The target is a type II toxin-antitoxin system HigB family toxin from Bacteroidota.

Target sequence: MNVIAYRSIREFYEKHPSTKQGLRTWYTILKSQVWKKPQDAVTTFGAKRVDILKNNRLCIDVKGNHIRVILSMHYEKNTAFIKWLGWHKDYDKLGNNVHTIHEIKRRK

Starting minibinder: DELEIDEALVDAFEEFLEENFPNFDGNEESFAAALAQFASNPRYQGLFQQTDIPPADFTREMLRDFRAAARARRRRR

Folding the sequences together gives this model.
């Protein structure tokens, strides 16, 4: 699938070099997938690493790095948008914002 | 120094894609066409001005990012 934007991944691992291999491996796996429904993500990464969120979002745990990635899924378009990426401790602080962070803003 | 892909512009492009391209298939040609239509759409010109990112620069950076992501993929042998 298309995963927008790769720059989000690159900027994170450039700041945190120990995460580079894990993030690039995870991204390569994600890019190779065609998901039609949220359960396909569970099949790919396992039920313990995938949280199904509201608003067609997923949270995926990047094994070995304690990193969480929030994706906004457009299954009919074979496209995912990265809405948030960070440490699991920072993810825990988002609370209900996991469903809405970087939600499209209109005027103002 | 590189232009940053502004998150607000990417979020706006996500909305534009959902609203205007129900049959978007995710190939490069479709992505380039959607970006071109987004970058010329009057609805978003205020956002381009607010971010100080020229529409053509956003399109170019998004396509560059798309192509870089494709090379990271290991489906070709």
């Amino acid at each position: 699938m298309n995963v927008i934007a790769y720059r989000s991944i690159r900027e994170f691992y450039e700041k945190h070099p120990s995460t580079k291999q894990g993030l690039r491996t995870w991204y390569t796996i994600l890019k190779s997938q065609v998901w039609k429904k949220p359960q396909d993500a569970v099949t790919t990464f396992g039920a313990k690493r995938v949280d199904i969120l509201k608003n067609n979002r997923l949270c995926i745990d990047v094994k070995g790095n304690h990193i969480r990635v929030i994706l906004s899924m457009h299954y009919e378009k074979n496209t995912a948008f990265i809405k948030w990426l960070g440490w699991h401790k920072d993810y825990d602080k988002l609370g209900n914002n996991v469903h809405t962070i970087h939600e499209i803003k209109r005027r103002k | 120094d590189e232009l940053e892909i502004d998150e607000a512009l990417v979020d706006a492009f996500e909305e534009f894609l959902e609203e205007n391209f129900p049959n978007f298939d995710g190939n490069e040609e479709s992505f380039a066409a959607a970006l071109a239509q987004f970058a010329s759409n009057p609805r978003y010109q205020g956002l381009f001005q607010q971010t100080d990112i020229p529409p053509a620069d956003f399109t170019r950076e998004m396509l560059r990012d798309f192509r870089a992501a494709a090379r990271a993929r290991r489906r070709r042998r």

Every structure and outcome here is a prediction, and none has been checked by experiment.

We begin with E14Y, in the binder's first helix, and the calculation strongly disfavors it. Glu14 hydrogen-bonds to the target's Ser72 and His74, forms a salt bridge with Lys83 and rests against Phe81. With tyrosine there, no reliable complex emerges. A bulky, neutral ring probably cannot serve this cluster of polar partners. The starting design remains our template, the best so far, on which each new change is made.

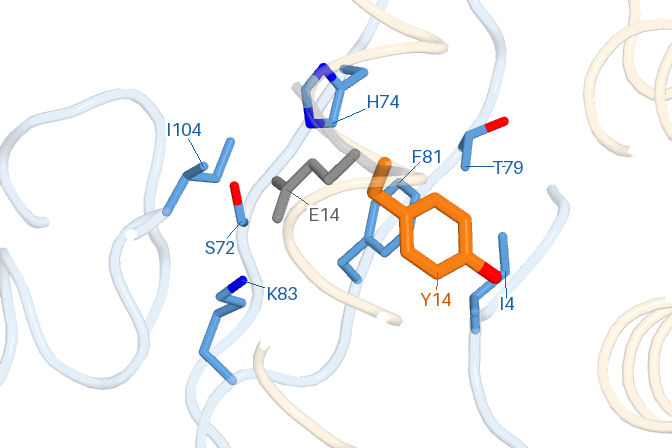
E14Y on the earlier pose near target Ser72, His74, Phe81 and Lys83, with the old side chain gray, the new one orange and target residues blue. Throughout, dashed lines are the polar contacts of just the one model drawn; only those that persist from model to model count as bonds in the text.

Round two, D11N, one turn earlier in that helix, comes out behind in the prediction. Asparagine still lies against the target's His102, but the salt bridge to Lys83 becomes a hydrogen bond. Since the shape hardly differs, the charge seems to be what matters.

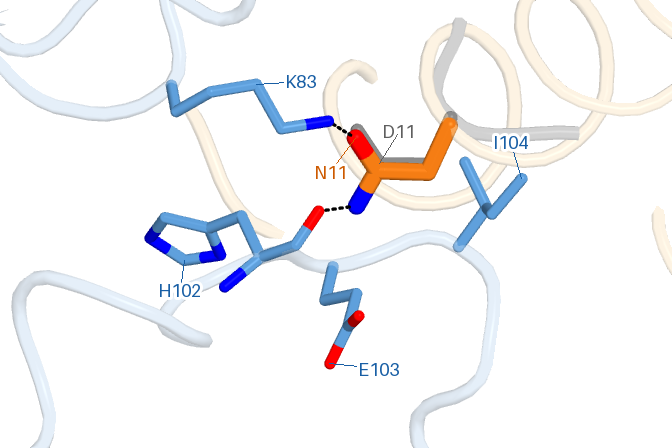
D11N with target Lys83 and His102.

Round three pairs I5W with E18Q, and the prediction is essentially unchanged. Ile5, in the binder's opening loop, leans on the target's Arg7, which tryptophan only grazes. In the first helix, Gln18 gives up the glutamate's contact with target His74 and just brushes Lys77 and Ile104. The pair is tolerated, but we do not keep it.

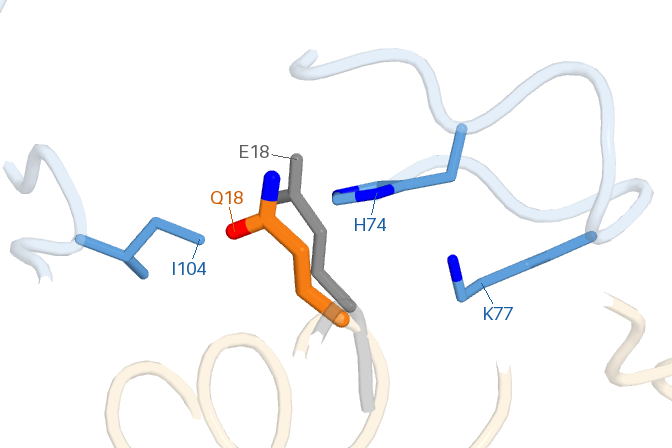
E18Q with target His74, Lys77 and Ile104.

Next comes E19S, also in the first helix, and the calculation is indifferent. Serine loses the salt bridge to the target's Arg106, while binder Leu17 picks up a backbone hydrogen bond with target Lys77. That bridge appears dispensable, or else compensated. The template stays.

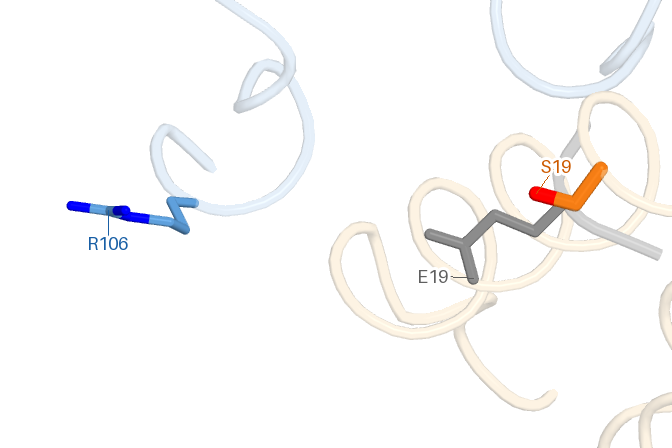
E19S with target Arg106.

In round five, D11N together with R77Q is computed to be very unfavorable. The binder no longer finds a dependable position. Asparagine again removes the charge facing target Lys83, but the binder's last residue, Arg77, has no lasting contact to lose, so the contacts do not explain the extra damage.

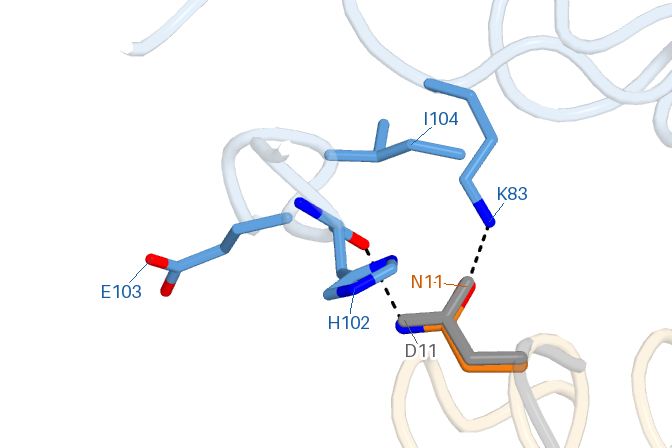
D11N with target Lys83, His102 and Ile104.

Round six combines F13M and R73Q and comes out far behind, with no trustworthy model of the complex. Phe13, in the first helix, sits against the target's Phe81, while Arg73, in the binder's tail, only skims target Thr28. Losing the aromatic pairing is a plausible cause, though we cannot separate the two changes.

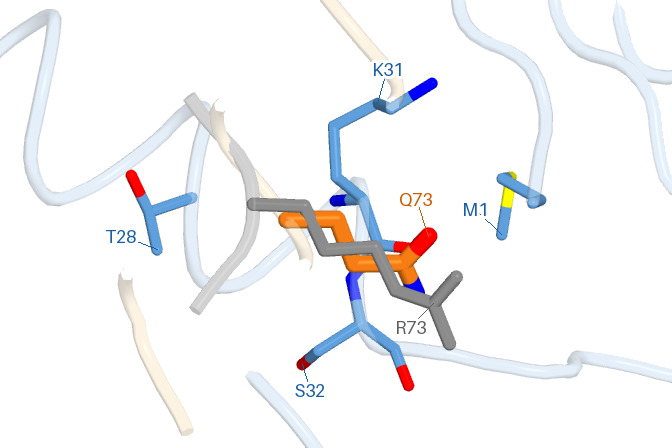
R73Q on the earlier pose, near target Thr28 and Lys31.

Round seven makes two loop changes, I5L and F21I, and the calculation favors them. Locally, little differs: leucine rests on the target's Arg7 as isoleucine did, and position 21 still touches target Lys77 lightly. Elsewhere, binder Glu2 settles against Arg7 and Glu61 adds a backbone hydrogen bond with it, although binder Arg64 brings a like charge close and Phe66 leaves target Asn2. A better fit around Arg7 may explain the gain, but neither change can claim it alone. This becomes the template.

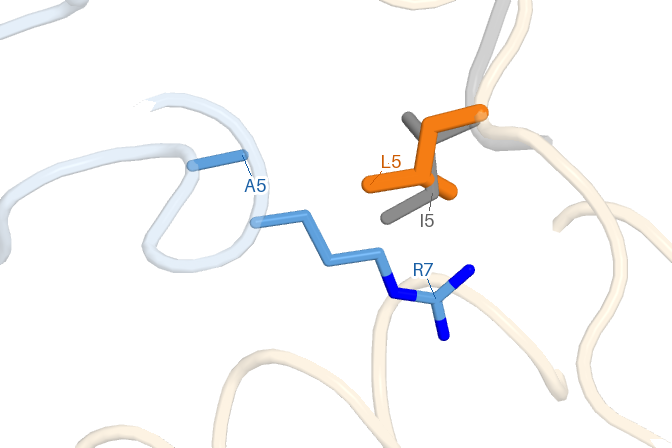
I5L with target Ala5 and Arg7.

With F13Y and E61D, round eight is strongly disfavored, and the binder's placement becomes uncertain. Tyrosine adds a hydroxyl to the ring that meets target Phe81. In the fourth helix, aspartate keeps the charge of Glu61 but shortens its reach toward target Arg7. Either could be responsible.

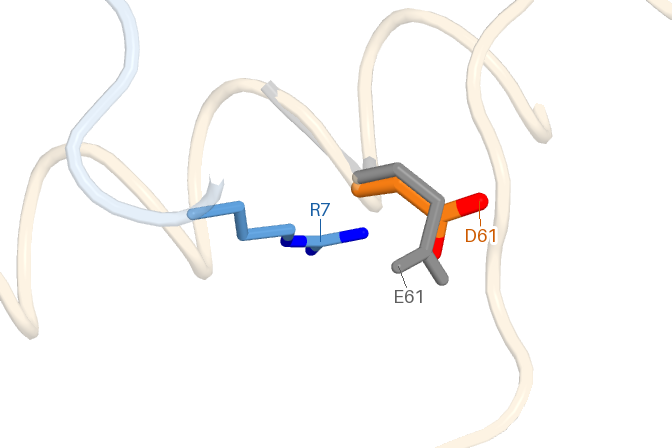
E61D on the earlier pose, with target Arg7.

Round nine, E2S with L3I in the opening loop, is computed to be unfavorable. In the template, Glu2 forms salt bridges with the target's Arg7 and Arg10, whereas serine merely grazes Arg7. Position 3 keeps its backbone hydrogen bond, but binder Asp65 loses its salt bridge to Arg7, and Glu61 its backbone bond. The missing acid is the likelier cause, although it is not isolated here.

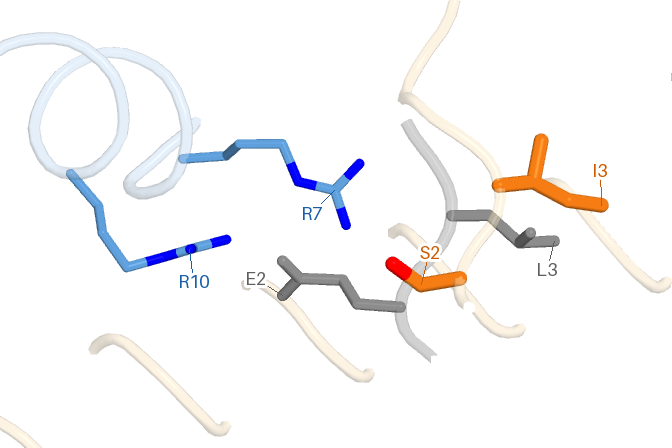
E2S and L3I with target Arg7 and Arg10.

E2Y, on its own in round ten, comes out behind. Tyrosine makes no persistent contact, and the backbone hydrogen bonds linking binder Leu3 and Glu61 to target Arg7 disappear. The glutamate seems to help hold the surrounding arrangement together.

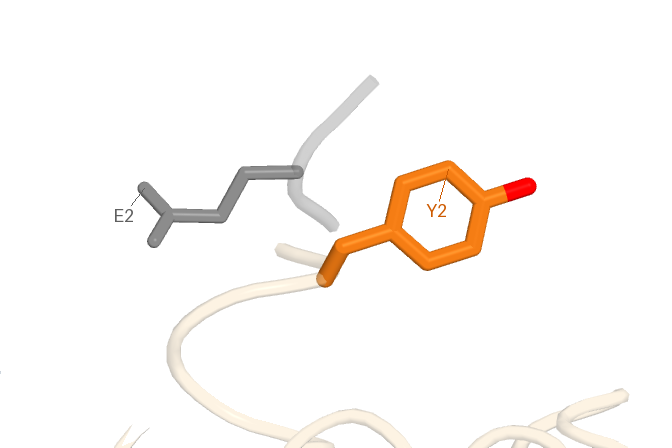
E2Y, with the old binder laid onto the new pose and no target residue close enough to draw.

Round eleven is A72V, just past the fourth helix, and it comes out ahead in the prediction. Alanine touches only the target's Tyr6. Valine reaches Tyr27 as well and makes a backbone hydrogen bond with target Lys31, as binder Ala69 now does too. A somewhat larger nonpolar group probably covers these aromatic rings better, outweighing a new close approach of binder Glu2 to target Glu11. We carry it forward as the template.

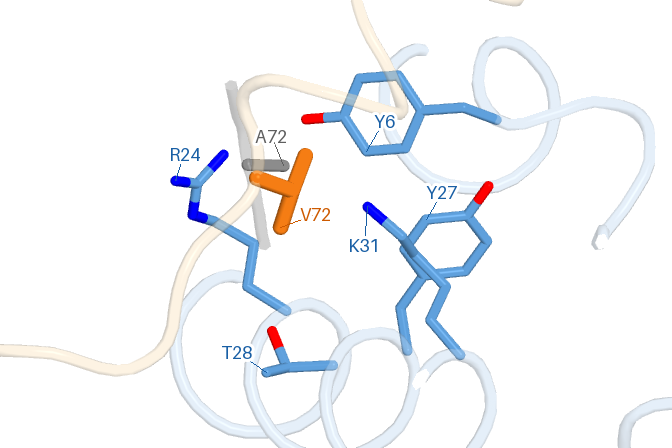
A72V with target Tyr6, Tyr27 and Lys31.

Round twelve tries E14Y on this template, where it is computed to be highly unfavorable. Without the glutamate's bonds to target Ser72, His74 and Lys83, the model again cannot place the binder reliably. The gains elsewhere do not make up for it.

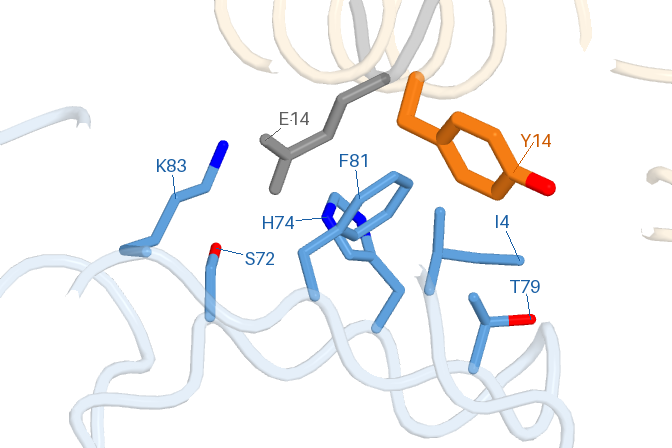
E14Y with target Ser72, His74, Phe81 and Lys83.

R77Q alone, in round thirteen, leaves the prediction about level. Neither side chain holds on to the target, and although binder Glu2 no longer crowds target Glu11, we keep the template. The binder's tip seems permissive, which leaves the size of the drop in round five unexplained.

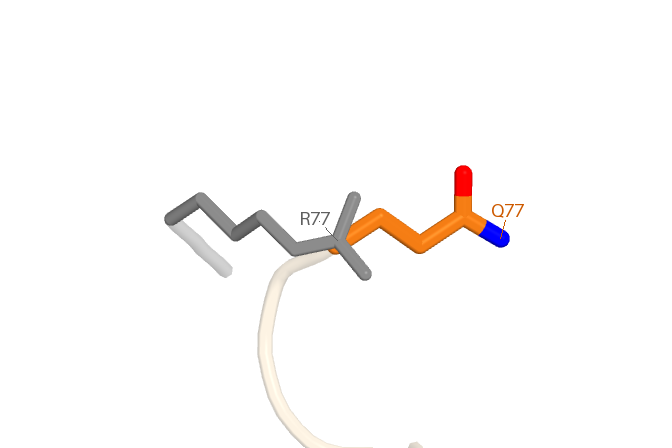
R77Q, with the old binder laid onto the new pose and no target residue near enough to show.

The calculation heavily disfavors round fourteen, E61R. Glutamate has a salt bridge and a backbone hydrogen bond with target Arg7; arginine makes no stable contact, and binder Glu2 stops resting on Arg7 too. New contacts with target Ile104 and Lys77 do not compensate. Repulsion between the arginines is a natural reading, though the result with aspartate in round eight leaves open that length matters as well.

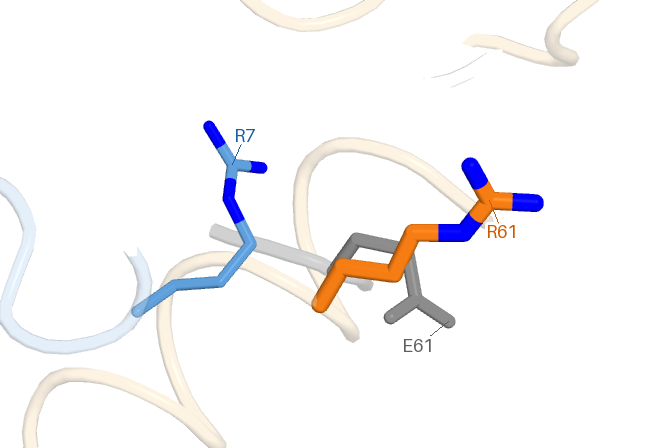
E61R with target Arg7.

Round fifteen joins E14Y to R77Q and falls far behind in the prediction. No credible binding arrangement is found. Since R77Q alone is neutral on this template and E14Y alone is very costly, the loss of the glutamate's polar bonds is probably enough to explain it.

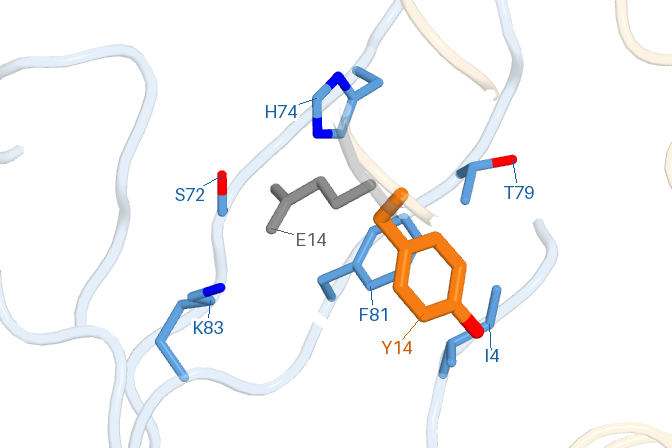
E14Y on the earlier pose, near target Ser72, His74, Phe81 and Lys83.

E2V, in round sixteen, is disfavored by the calculation. Valine escapes the like charge of target Glu11 but forfeits the salt bridges to Arg7 and Arg10. Backbone hydrogen bonds also vanish between binder Glu61 and Arg7, and between binder Glu18 and Ile21 and target Lys77. Serine, tyrosine and valine differ widely, so their shared lack of charge is the likely problem.

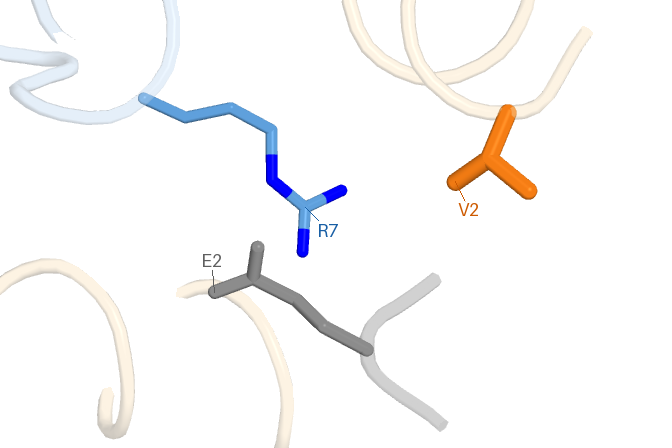
E2V near target Arg7, with the old binder laid onto the new pose.

Round seventeen, E14Y with A70E, is computed to be strongly unfavorable. Ala70, in the fourth helix, has only a glancing contact with target Lys31, which an acid might complement. But the complex again cannot be modelled with confidence, as with every Tyr14 variant, so we learn little about Glu70 itself.

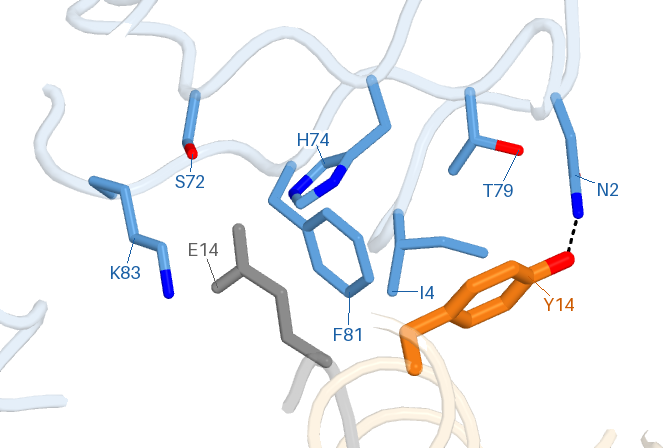
E14Y with target Ser72, His74, Thr79, Phe81 and Lys83.

The best design overall is therefore the template from round eleven, carrying I5L, F21I and A72V. It comes out far ahead of the start in the prediction, with a confidently modelled interface.

Final sequence: DELELDEALVDAFEEFLEENIPNFDGNEESFAAALAQFASNPRYQGLFQQTDIPPADFTREMLRDFRAAARVRRRRR

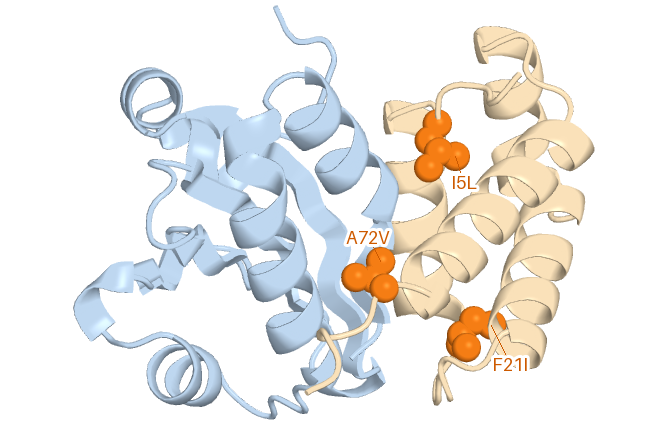
The final complex, with the target pale blue, the binder pale orange and the side chains that differ from the start as orange spheres.

So what does this target want? The predictions favor acids facing its basic residues. On the target's strands, binder Glu14 engages Ser72, His74 and Lys83, with Asp11 also pairing with Lys83. On its first helix, binder Glu2, Glu61 and Asp65 gather around Arg7, and Glu2 reaches Arg10 too, though Asp65 is never varied here.

The predictions also favor nonpolar side chains against the target's aromatic rings, most clearly valine at binder position 72, against Tyr6 and Tyr27. Binder Val10, Phe13 and Leu17 cover Phe81, and Phe13 is prudent to keep, although it is only changed in pairs. Leu5 and Ile21 are favored together, while binder positions 19 and 77 look tolerant. The changes to avoid, by these calculations, are tyrosine at 14, a positive charge at 61, and neutral replacements for the acids at 2 and 11.